Antibody Fv design against a bacterial DUF433 protein

The target was a bacterial DUF433 domain-containing protein, possibly just one domain of it. The site combined arginine-rich loops with an adjoining helical surface.

Target sequence: MSRLERIVIDPEVVHGRPRVRGTRMRVTDVLSLLAAGAAESEILQNYPYLTADDIKACLEYAAAQADHAVLIAS

Starting Fv, heavy and light variable domains: VH: QVQLVQSGAEVKKPGASVKVSCKASGYTFLRYFIQWVRQAPGQGLEWMGEILFELGSTEYTENFKDRVTMTRDTSTSTVYMELSSLRSEDTAVYYCAREDYYGRRTHLEPVWGQGTLVTVSS VL: DIQMTQSPSSLSASVGDRVTITCGASENVYNYLNWYQQKPGKAPKLLIYGASYLEDGVPSRFSGSGSGTDFTLTISSLQPEDFATYYCQNTYSSVFTFGQGTKVEIK

In silico complex, binder last:
Amino acid sequence: MSRLERIVIDPEVVHGRPRVRGTRMRVTDVLSLLAAGAAESEILQNYPYLTADDIKACLEYAAAQADHAVLIAS
Amino acid sequence: QVQLVQSGAEVKKPGASVKVSCKASGYTFLRYFIQWVRQAPGQGLEWMGEILFELGSTEYTENFKDRVTMTRDTSTSTVYMELSSLRSEDTAVYYCAREDYYGRRTHLEPVWGQGTLVTVSS
Amino acid sequence: DIQMTQSPSSLSASVGDRVTITCGASENVYNYLNWYQQKPGKAPKLLIYGASYLEDGVPSRFSGSGSGTDFTLTISSLQPEDFATYYCQNTYSSVFTFGQGTKVEIK
Repeated sequence: MSRLERIVIDPEVVHGRPRVRGTRMRVTDVLSLLAAGAAESEILQNYPYLTADDIKACLEYAAAQADHAVLIAS
Repeated sequence: QVQLVQSGAEVKKPGASVKVSCKASGYTFLRYFIQWVRQAPGQGLEWMGEILFELGSTEYTENFKDRVTMTRDTSTSTVYMELSSLRSEDTAVYYCAREDYYGRRTHLEPVWGQGTLVTVSS
Repeated sequence: DIQMTQSPSSLSASVGDRVTITCGASENVYNYLNWYQQKPGKAPKLLIYGASYLEDGVPSRFSGSGSGTDFTLTISSLQPEDFATYYCQNTYSSVFTFGQGTKVEIK
């Protein structure tokens, strides 16, 4: 499964919050745990429905979003 | 046996707010999402939103996002749902639920609260 | 939000009948679909998760099938305790919408 296929966004919601496919966990929930200092192994232990690939997908999604230029007409 | 115990029935006037509690007995909520679902008399189920207990992070439906606030108290293993600007259409039974069924591997027994009747009348 | 449309809205059936209830999603939800049973005055009870997986303790006469946008709940031989309202729920999107319900009544 490609990294993008692990992340789901509701297509009917403008600025929908991306989520790990097959879970209720949002990308921002995973990132917030990492930012609070949780190790990957700790997250996987505490959230057993996540995999290491899911955490990686959240990071790669965030990196891709941060790398995209937003062209705003001024 | 794990239980979610909700606060008692409420009678409110239009324009007021209501805050319903949902307390887990015998475990921590850390990794769990607690969902809120309501059901008006004679009507179907309406998913309102959810809260991730560990972080306090929330997701609400468009219909409720401007009027609902979900919070939690980690010391008491309790979540709260507050609905403001009540209307007669908000008369319903409000359920909290813990469910981890996503079509994926980890499976916990679903647990629903007993429901809280909120009646909005003048 | 993904709309979930159940059919029929109600049906009458006899004990022993085979009952089929359908649920259509407005968008692809893959297999992220739950089925619930609800009796009056009670909280909903999960029957099927992931479109086809039977929840522990649920009788084998219940089965689920489908994927994508078209889903079916089947009760192979209706029992007296099966007269209830049944709901499908999308668990794919960020908003986990329910179908409007199908009431199964005694004929």

Numbering runs sequentially along each chain and follows no antibody scheme. Binder residues are marked heavy or light, and unmarked residues belong to the target. The site took in loop residues D10, E12, R17, R19, R21, G22, R24, M25, R26, Y47 and Y49, along with helical D29, S32, L33 and N46.

All structures and effects on binding were computed, and none was measured. A script chose the edits, and each trial was built on and compared with the parent, the best design up to that point.

Trial 1. With heavy R31H in CDR-H1, predicted binding strength was higher than for the parent. The arginine had lain against N46, Y47 and P48 and made a backbone hydrogen bond to Y49. Histidine kept only the packing with N46 and Y47, and heavy E54 stopped packing against Y47. A compact, mostly neutral ring may suit this uncharged patch, though the contacts alone did not explain the gain. The edit was carried forward.

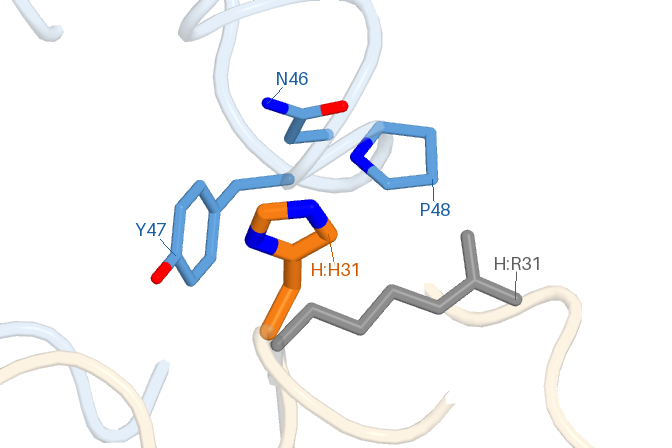
Heavy R31H near N46, Y47 and P48, with the old side chain gray, the new one orange and target residues blue. Throughout, dashed lines are the polar contacts of just the one model drawn; a bond that most other predictions lack is treated as absent in the text.

Trial 2. Heavy Y102F in CDR-H3 was expected to weaken binding. Tyrosine had rested against R24, whereas phenylalanine only grazed G22. Heavy T106 picked up contact with P48. The hydroxyl may have helped seat the ring beside the polar arginine, and the tyrosine stayed.

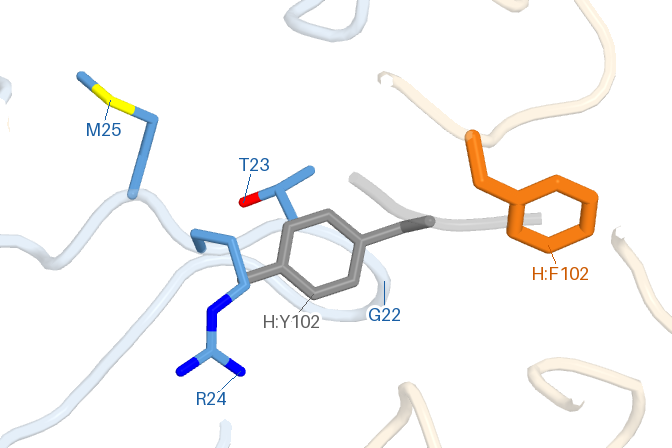
Heavy Y102F with G22, T23, R24 and M25.

Trial 3. The binder bearing light F96L in CDR-L3 was predicted to stick to the target far better than the parent. Both side chains packed against R24, so the contacts gave no clear reason for so large a gain. Leucine is smaller and more flexible, and may have fitted around the arginine with less crowding. This design became the parent.

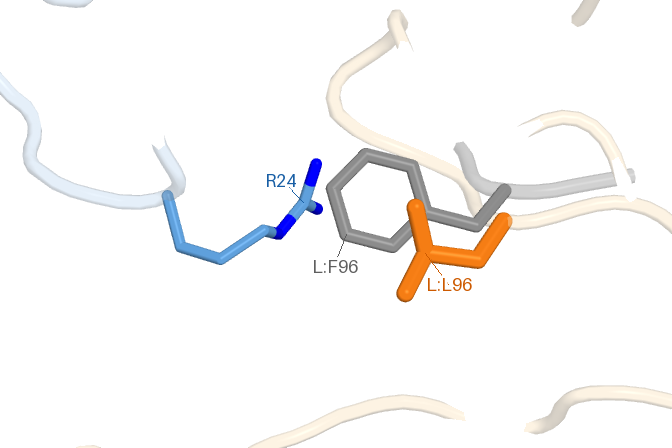
Light F96L beside R24.

Trial 4. Modelled binding strength for heavy F33Y, in CDR-H1, fell below the parent's. Tyrosine kept the phenylalanine's packing with R24 and M25 and added hydrogen bonds to D29 and the R24 backbone. Heavy E50 gained a salt bridge to R26, and heavy H31 and Y32 reached Y49. However, heavy H31 lost a hydrogen bond to N46, while heavy E54 and L55 came away from L33 and S32. The extra bulk may have disturbed the fit against the helix, and the edit was dropped.

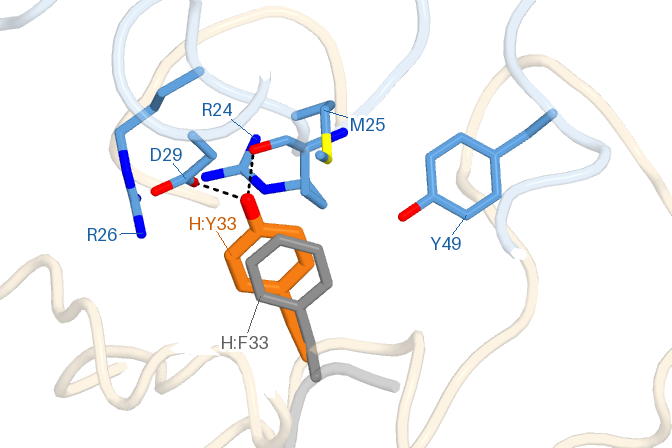
Heavy F33Y among R24, M25, R26, D29 and Y49.

Trial 5. Heavy F33W and light T91D together were expected to weaken binding. Tryptophan held on to R24 but not M25, and heavy L52 lost its packing with D29. In CDR-L3, the threonine had only brushed R24, and aspartate found no lasting contact despite its complementary charge. Crowding at heavy 33 would agree with trial 4, but either edit could have been responsible. Neither was kept.

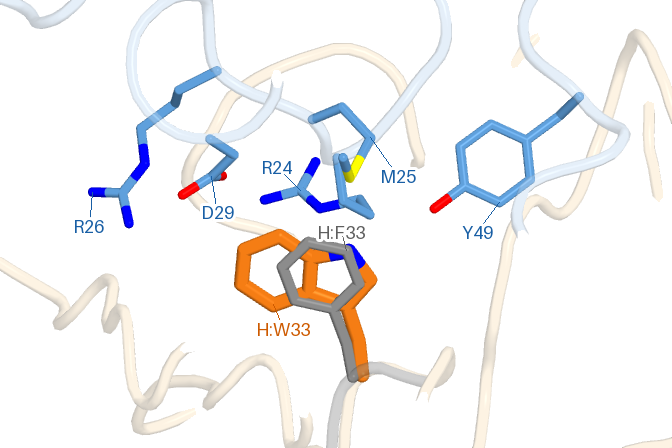
Heavy F33W with R24, M25, R26, D29 and Y49.

Trial 6. With light Y32W in CDR-L1, the modelled binder held the target less well than the parent. Either ring lay against G22, where the absence of a side chain exposes the backbone. Heavy Y101 gained contact with Y49, but light Y92 lost its hydrogen bond to R21. The wider ring may have unsettled its neighbor, and the parent stood.

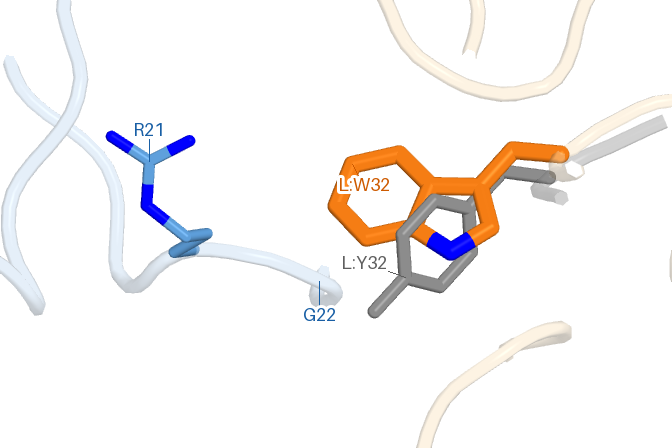
Light Y32W next to R21 and G22.

Trial 7. Predicted binding strength for light S94W, in CDR-L3, was far lower than for the parent. Serine had hydrogen-bonded to D10 through both side chain and backbone, and to R24 through its backbone. Tryptophan kept the R24 bond and packed against V13, but lost its hold on D10. Heavy E54 also left L33. A small hydroxyl side chain probably suited the aspartate in a way that a bulky ring could not, and the serine stayed.

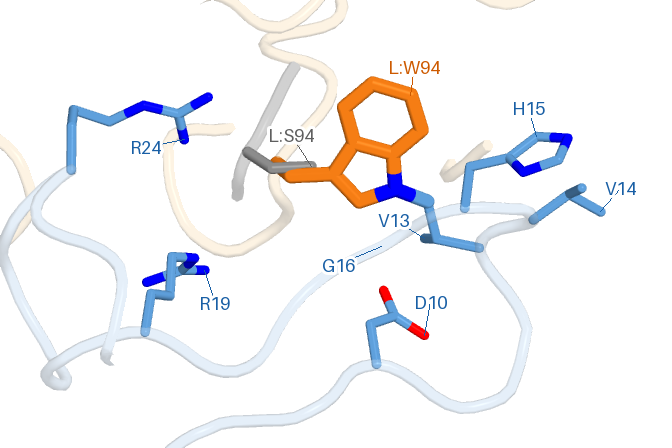
Light S94W with D10, V13, V14, H15, G16, R19 and R24.

Trial 8. Heavy T106E in CDR-H3 was expected to leave binding about as it was. In this parent the threonine had no consistent contact with the target. The longer glutamate reached P48, but proline offers nothing to pair with a charge, which may be why the contact added little. The edit was not kept.

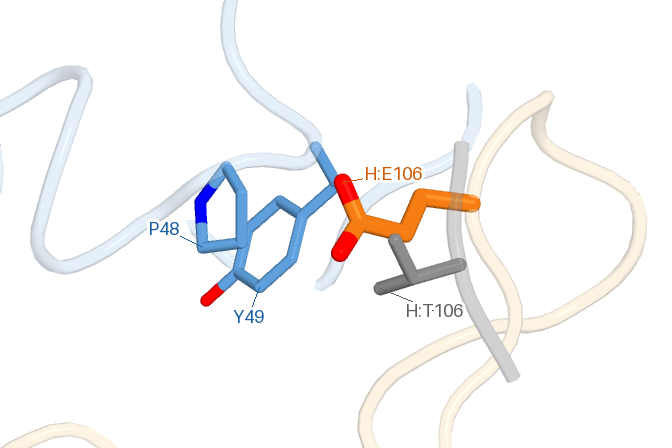
Heavy T106E near P48 and Y49.

Trial 9. The binder bearing light Y92F in CDR-L3 was predicted to stick about as well as the parent. Removing the hydroxyl cost the hydrogen bond to R21, while the backbone bond to R19 survived. Heavy Y102 gained packing with T23, and light Y32 with R21. Either these made up the loss or the R21 bond mattered little, in which case its loss would not account for trial 6. The parent was unchanged.

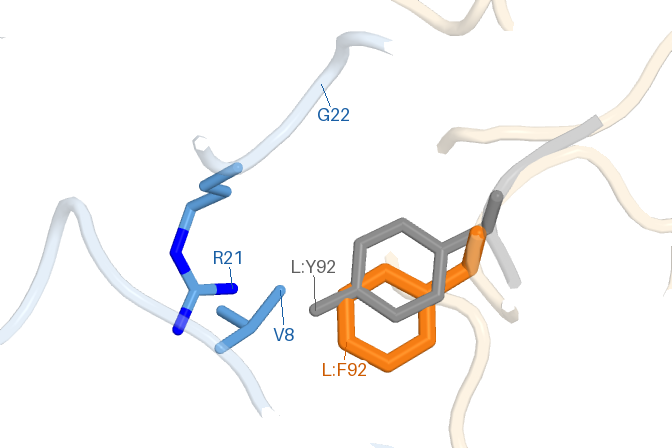
Light Y92F with V8, R21 and G22.

Trial 10. Computed binding strength for light Y30W, in CDR-L1, was about level with the parent's. Both rings merely skimmed R21, suggesting an edge position with room to spare. Heavy H31 and Y32 gained contacts with Y49, while hydrogen bonds from heavy H31 to N46 and from light Y92 to R21 disappeared. The edit was set aside.

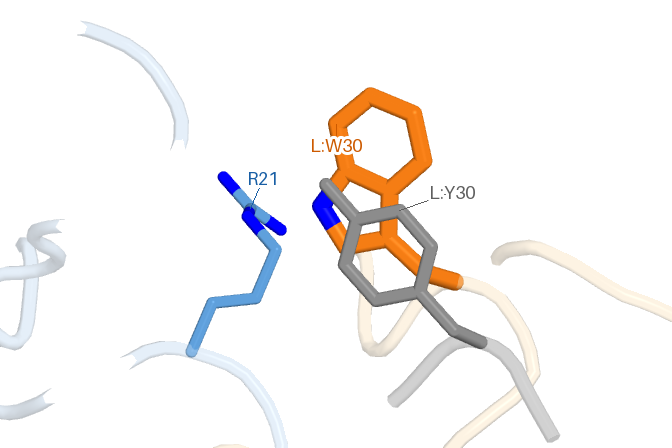
Light Y30W beside R21.

Trial 11. Heavy R104D in CDR-H3 was expected to make little difference to binding. The arginine had formed a salt bridge with D54, hydrogen-bonded to the R21 backbone and packed against T23, though it also sat near the like charge of R6. Aspartate made no persistent contact. Heavy R105 took over the R21 bond and the spot near R6, and heavy Y102 met T23, so neighbors may have compensated. The arginine was retained.

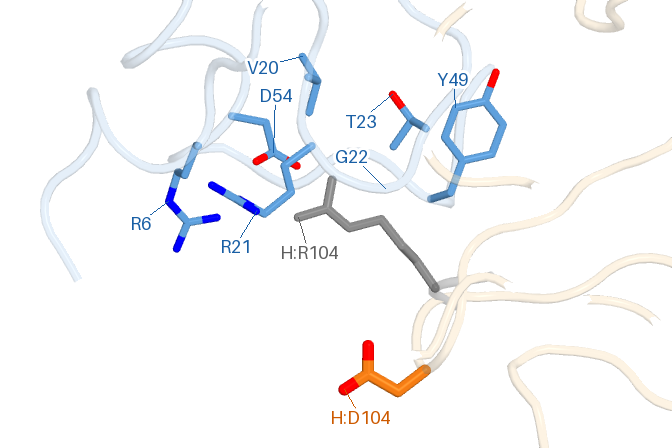
Heavy R104D with R6, V20, R21, G22, T23, Y49 and D54.

Trial 12. The binder bearing heavy Y32H in CDR-H1 and heavy Y101Q in CDR-H3 was predicted to stick better than the parent. Neither position touched the target consistently before or after, so the contacts did not explain the gain. Smaller polar side chains might have helped the loops settle, but the two effects could not be separated. Both edits were carried forward.

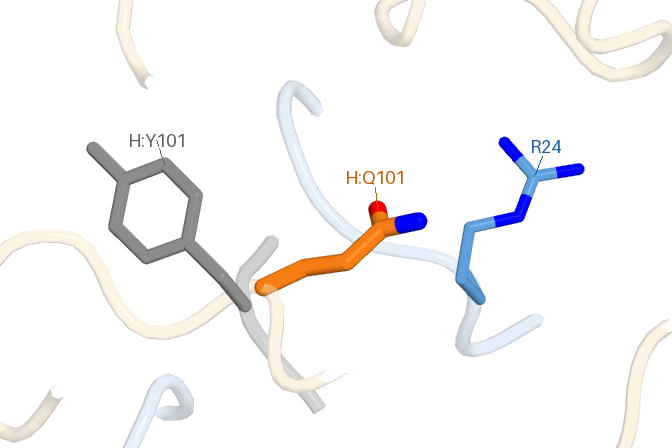
Heavy Y101Q and the target's R24.

Trial 13. With heavy F33Y and heavy R105G combined, predicted binding strength was lower than for the parent. Tyrosine again added hydrogen bonds to D29 and the R24 backbone while packing against R24 and M25. Heavy 105, in CDR-H3, had no stable contact as either residue. Heavy E50 gained a salt bridge to R26 and heavy Q101 reached Y49, but heavy S57 and T58 lost their hydrogen bonds to R26, and heavy E59 its salt bridge to R17. As in trial 4, new bonds at heavy 33 came with losses along CDR-H2. The pair was dropped.

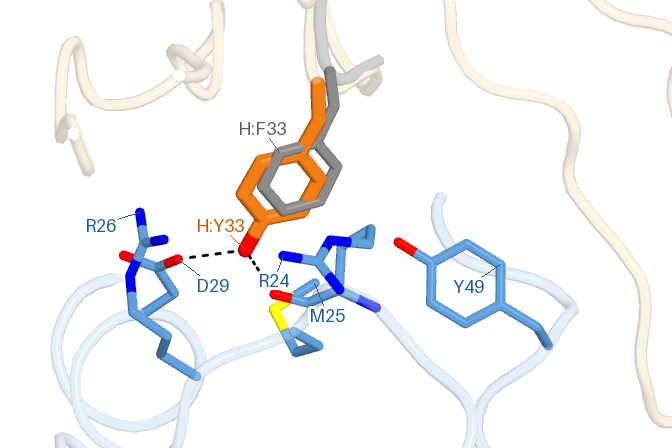
Heavy F33Y with R24, M25, R26, D29 and Y49.

Trial 14. Heavy R105G alone was expected to leave binding much the same. Neither the arginine nor the glycine engaged the target steadily, so this side chain appeared dispensable. That pointed to heavy F33Y as the likely cause of the decline in trial 13. The parent stayed as it was.

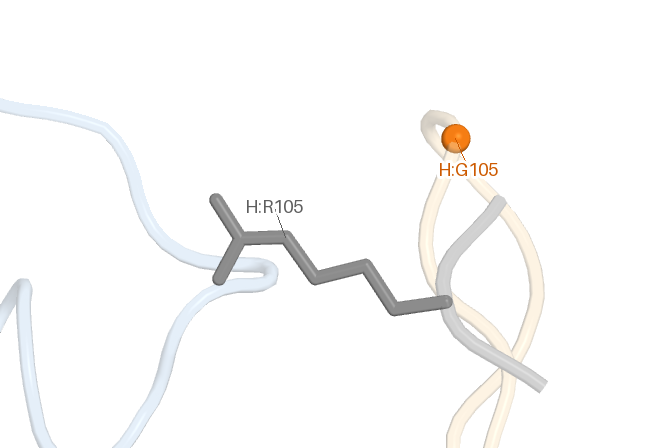
Heavy R105G, with the old binder laid onto the new pose and no target residue close enough to draw.

Trial 15. With light S93A in CDR-L3, the modelled binder held the target about as well as the parent. The hydrogen bond to R24 came from the backbone, so alanine preserved it, and light E27 gained packing with E12. The serine hydroxyl seemed to contribute little. The edit was not adopted.

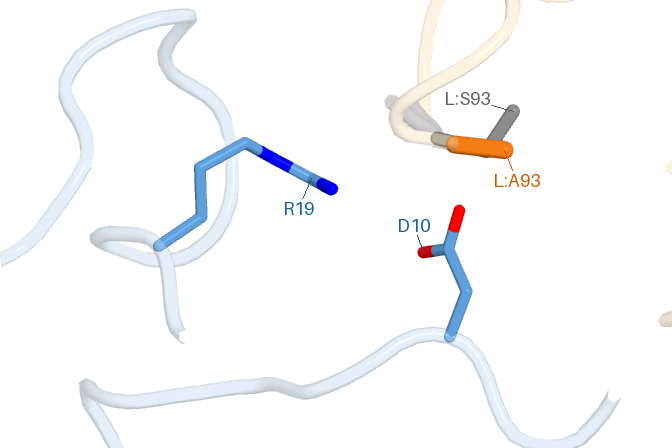
Light S93A near D10 and R19.

The best design overall came from trial 12 and carried heavy R31H, Y32H and Y101Q with light F96L. It was predicted to bind far better than the starting Fv, and its interface was modelled with confidence.

Final sequence: VH: QVQLVQSGAEVKKPGASVKVSCKASGYTFLHHFIQWVRQAPGQGLEWMGEILFELGSTEYTENFKDRVTMTRDTSTSTVYMELSSLRSEDTAVYYCAREDQYGRRTHLEPVWGQGTLVTVSS VL: DIQMTQSPSSLSASVGDRVTITCGASENVYNYLNWYQQKPGKAPKLLIYGASYLEDGVPSRFSGSGSGTDFTLTISSLQPEDFATYYCQNTYSSVLTFGQGTKVEIK

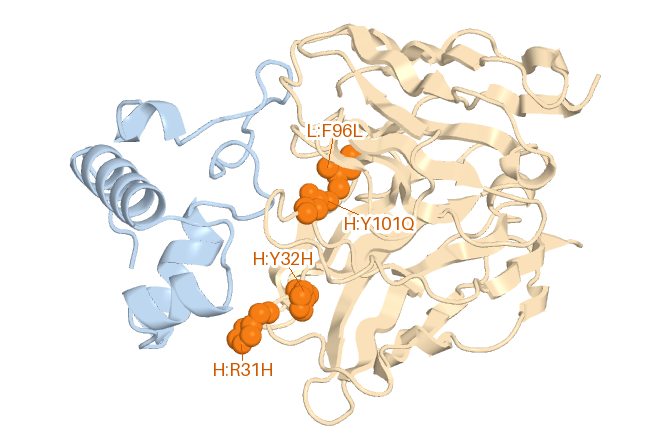
The final complex, with the target pale blue, the binder pale orange and side chains that differ from the start as orange spheres.

The predictions favored a binder that surrounded R24 without crowding it, using an acid at heavy 50, phenylalanine at heavy 33 and leucine at light 96. Light S94 supplied a small hydrogen-bonding side chain for D10, while light 92 and 93 bonded to R19 and R24 through their backbones. Histidine at heavy 31 suited N46 and Y47, and tyrosine was preferred at light 32 and heavy 102. The contact-free heavy 32 and 101 did better as histidine and glutamine, tested only as a pair.

CDR-H2 was never edited, so its role rested on modelled contacts alone. Heavy L52 and L55 gave hydrophobic cover to M25 and the helix from D29 to L33, and heavy E54 hydrogen-bonded to Y47. Heavy S57, T58 and E59 offered polar and acidic partners to R17, R26 and D29.

The predictions argued against larger rings at heavy 33 and light 32, and most strongly against tryptophan at light 94. The charge changes tried at heavy 104 to 106 brought no computed benefit, and additional hydrogen bonds did not pay when neighboring contacts were lost.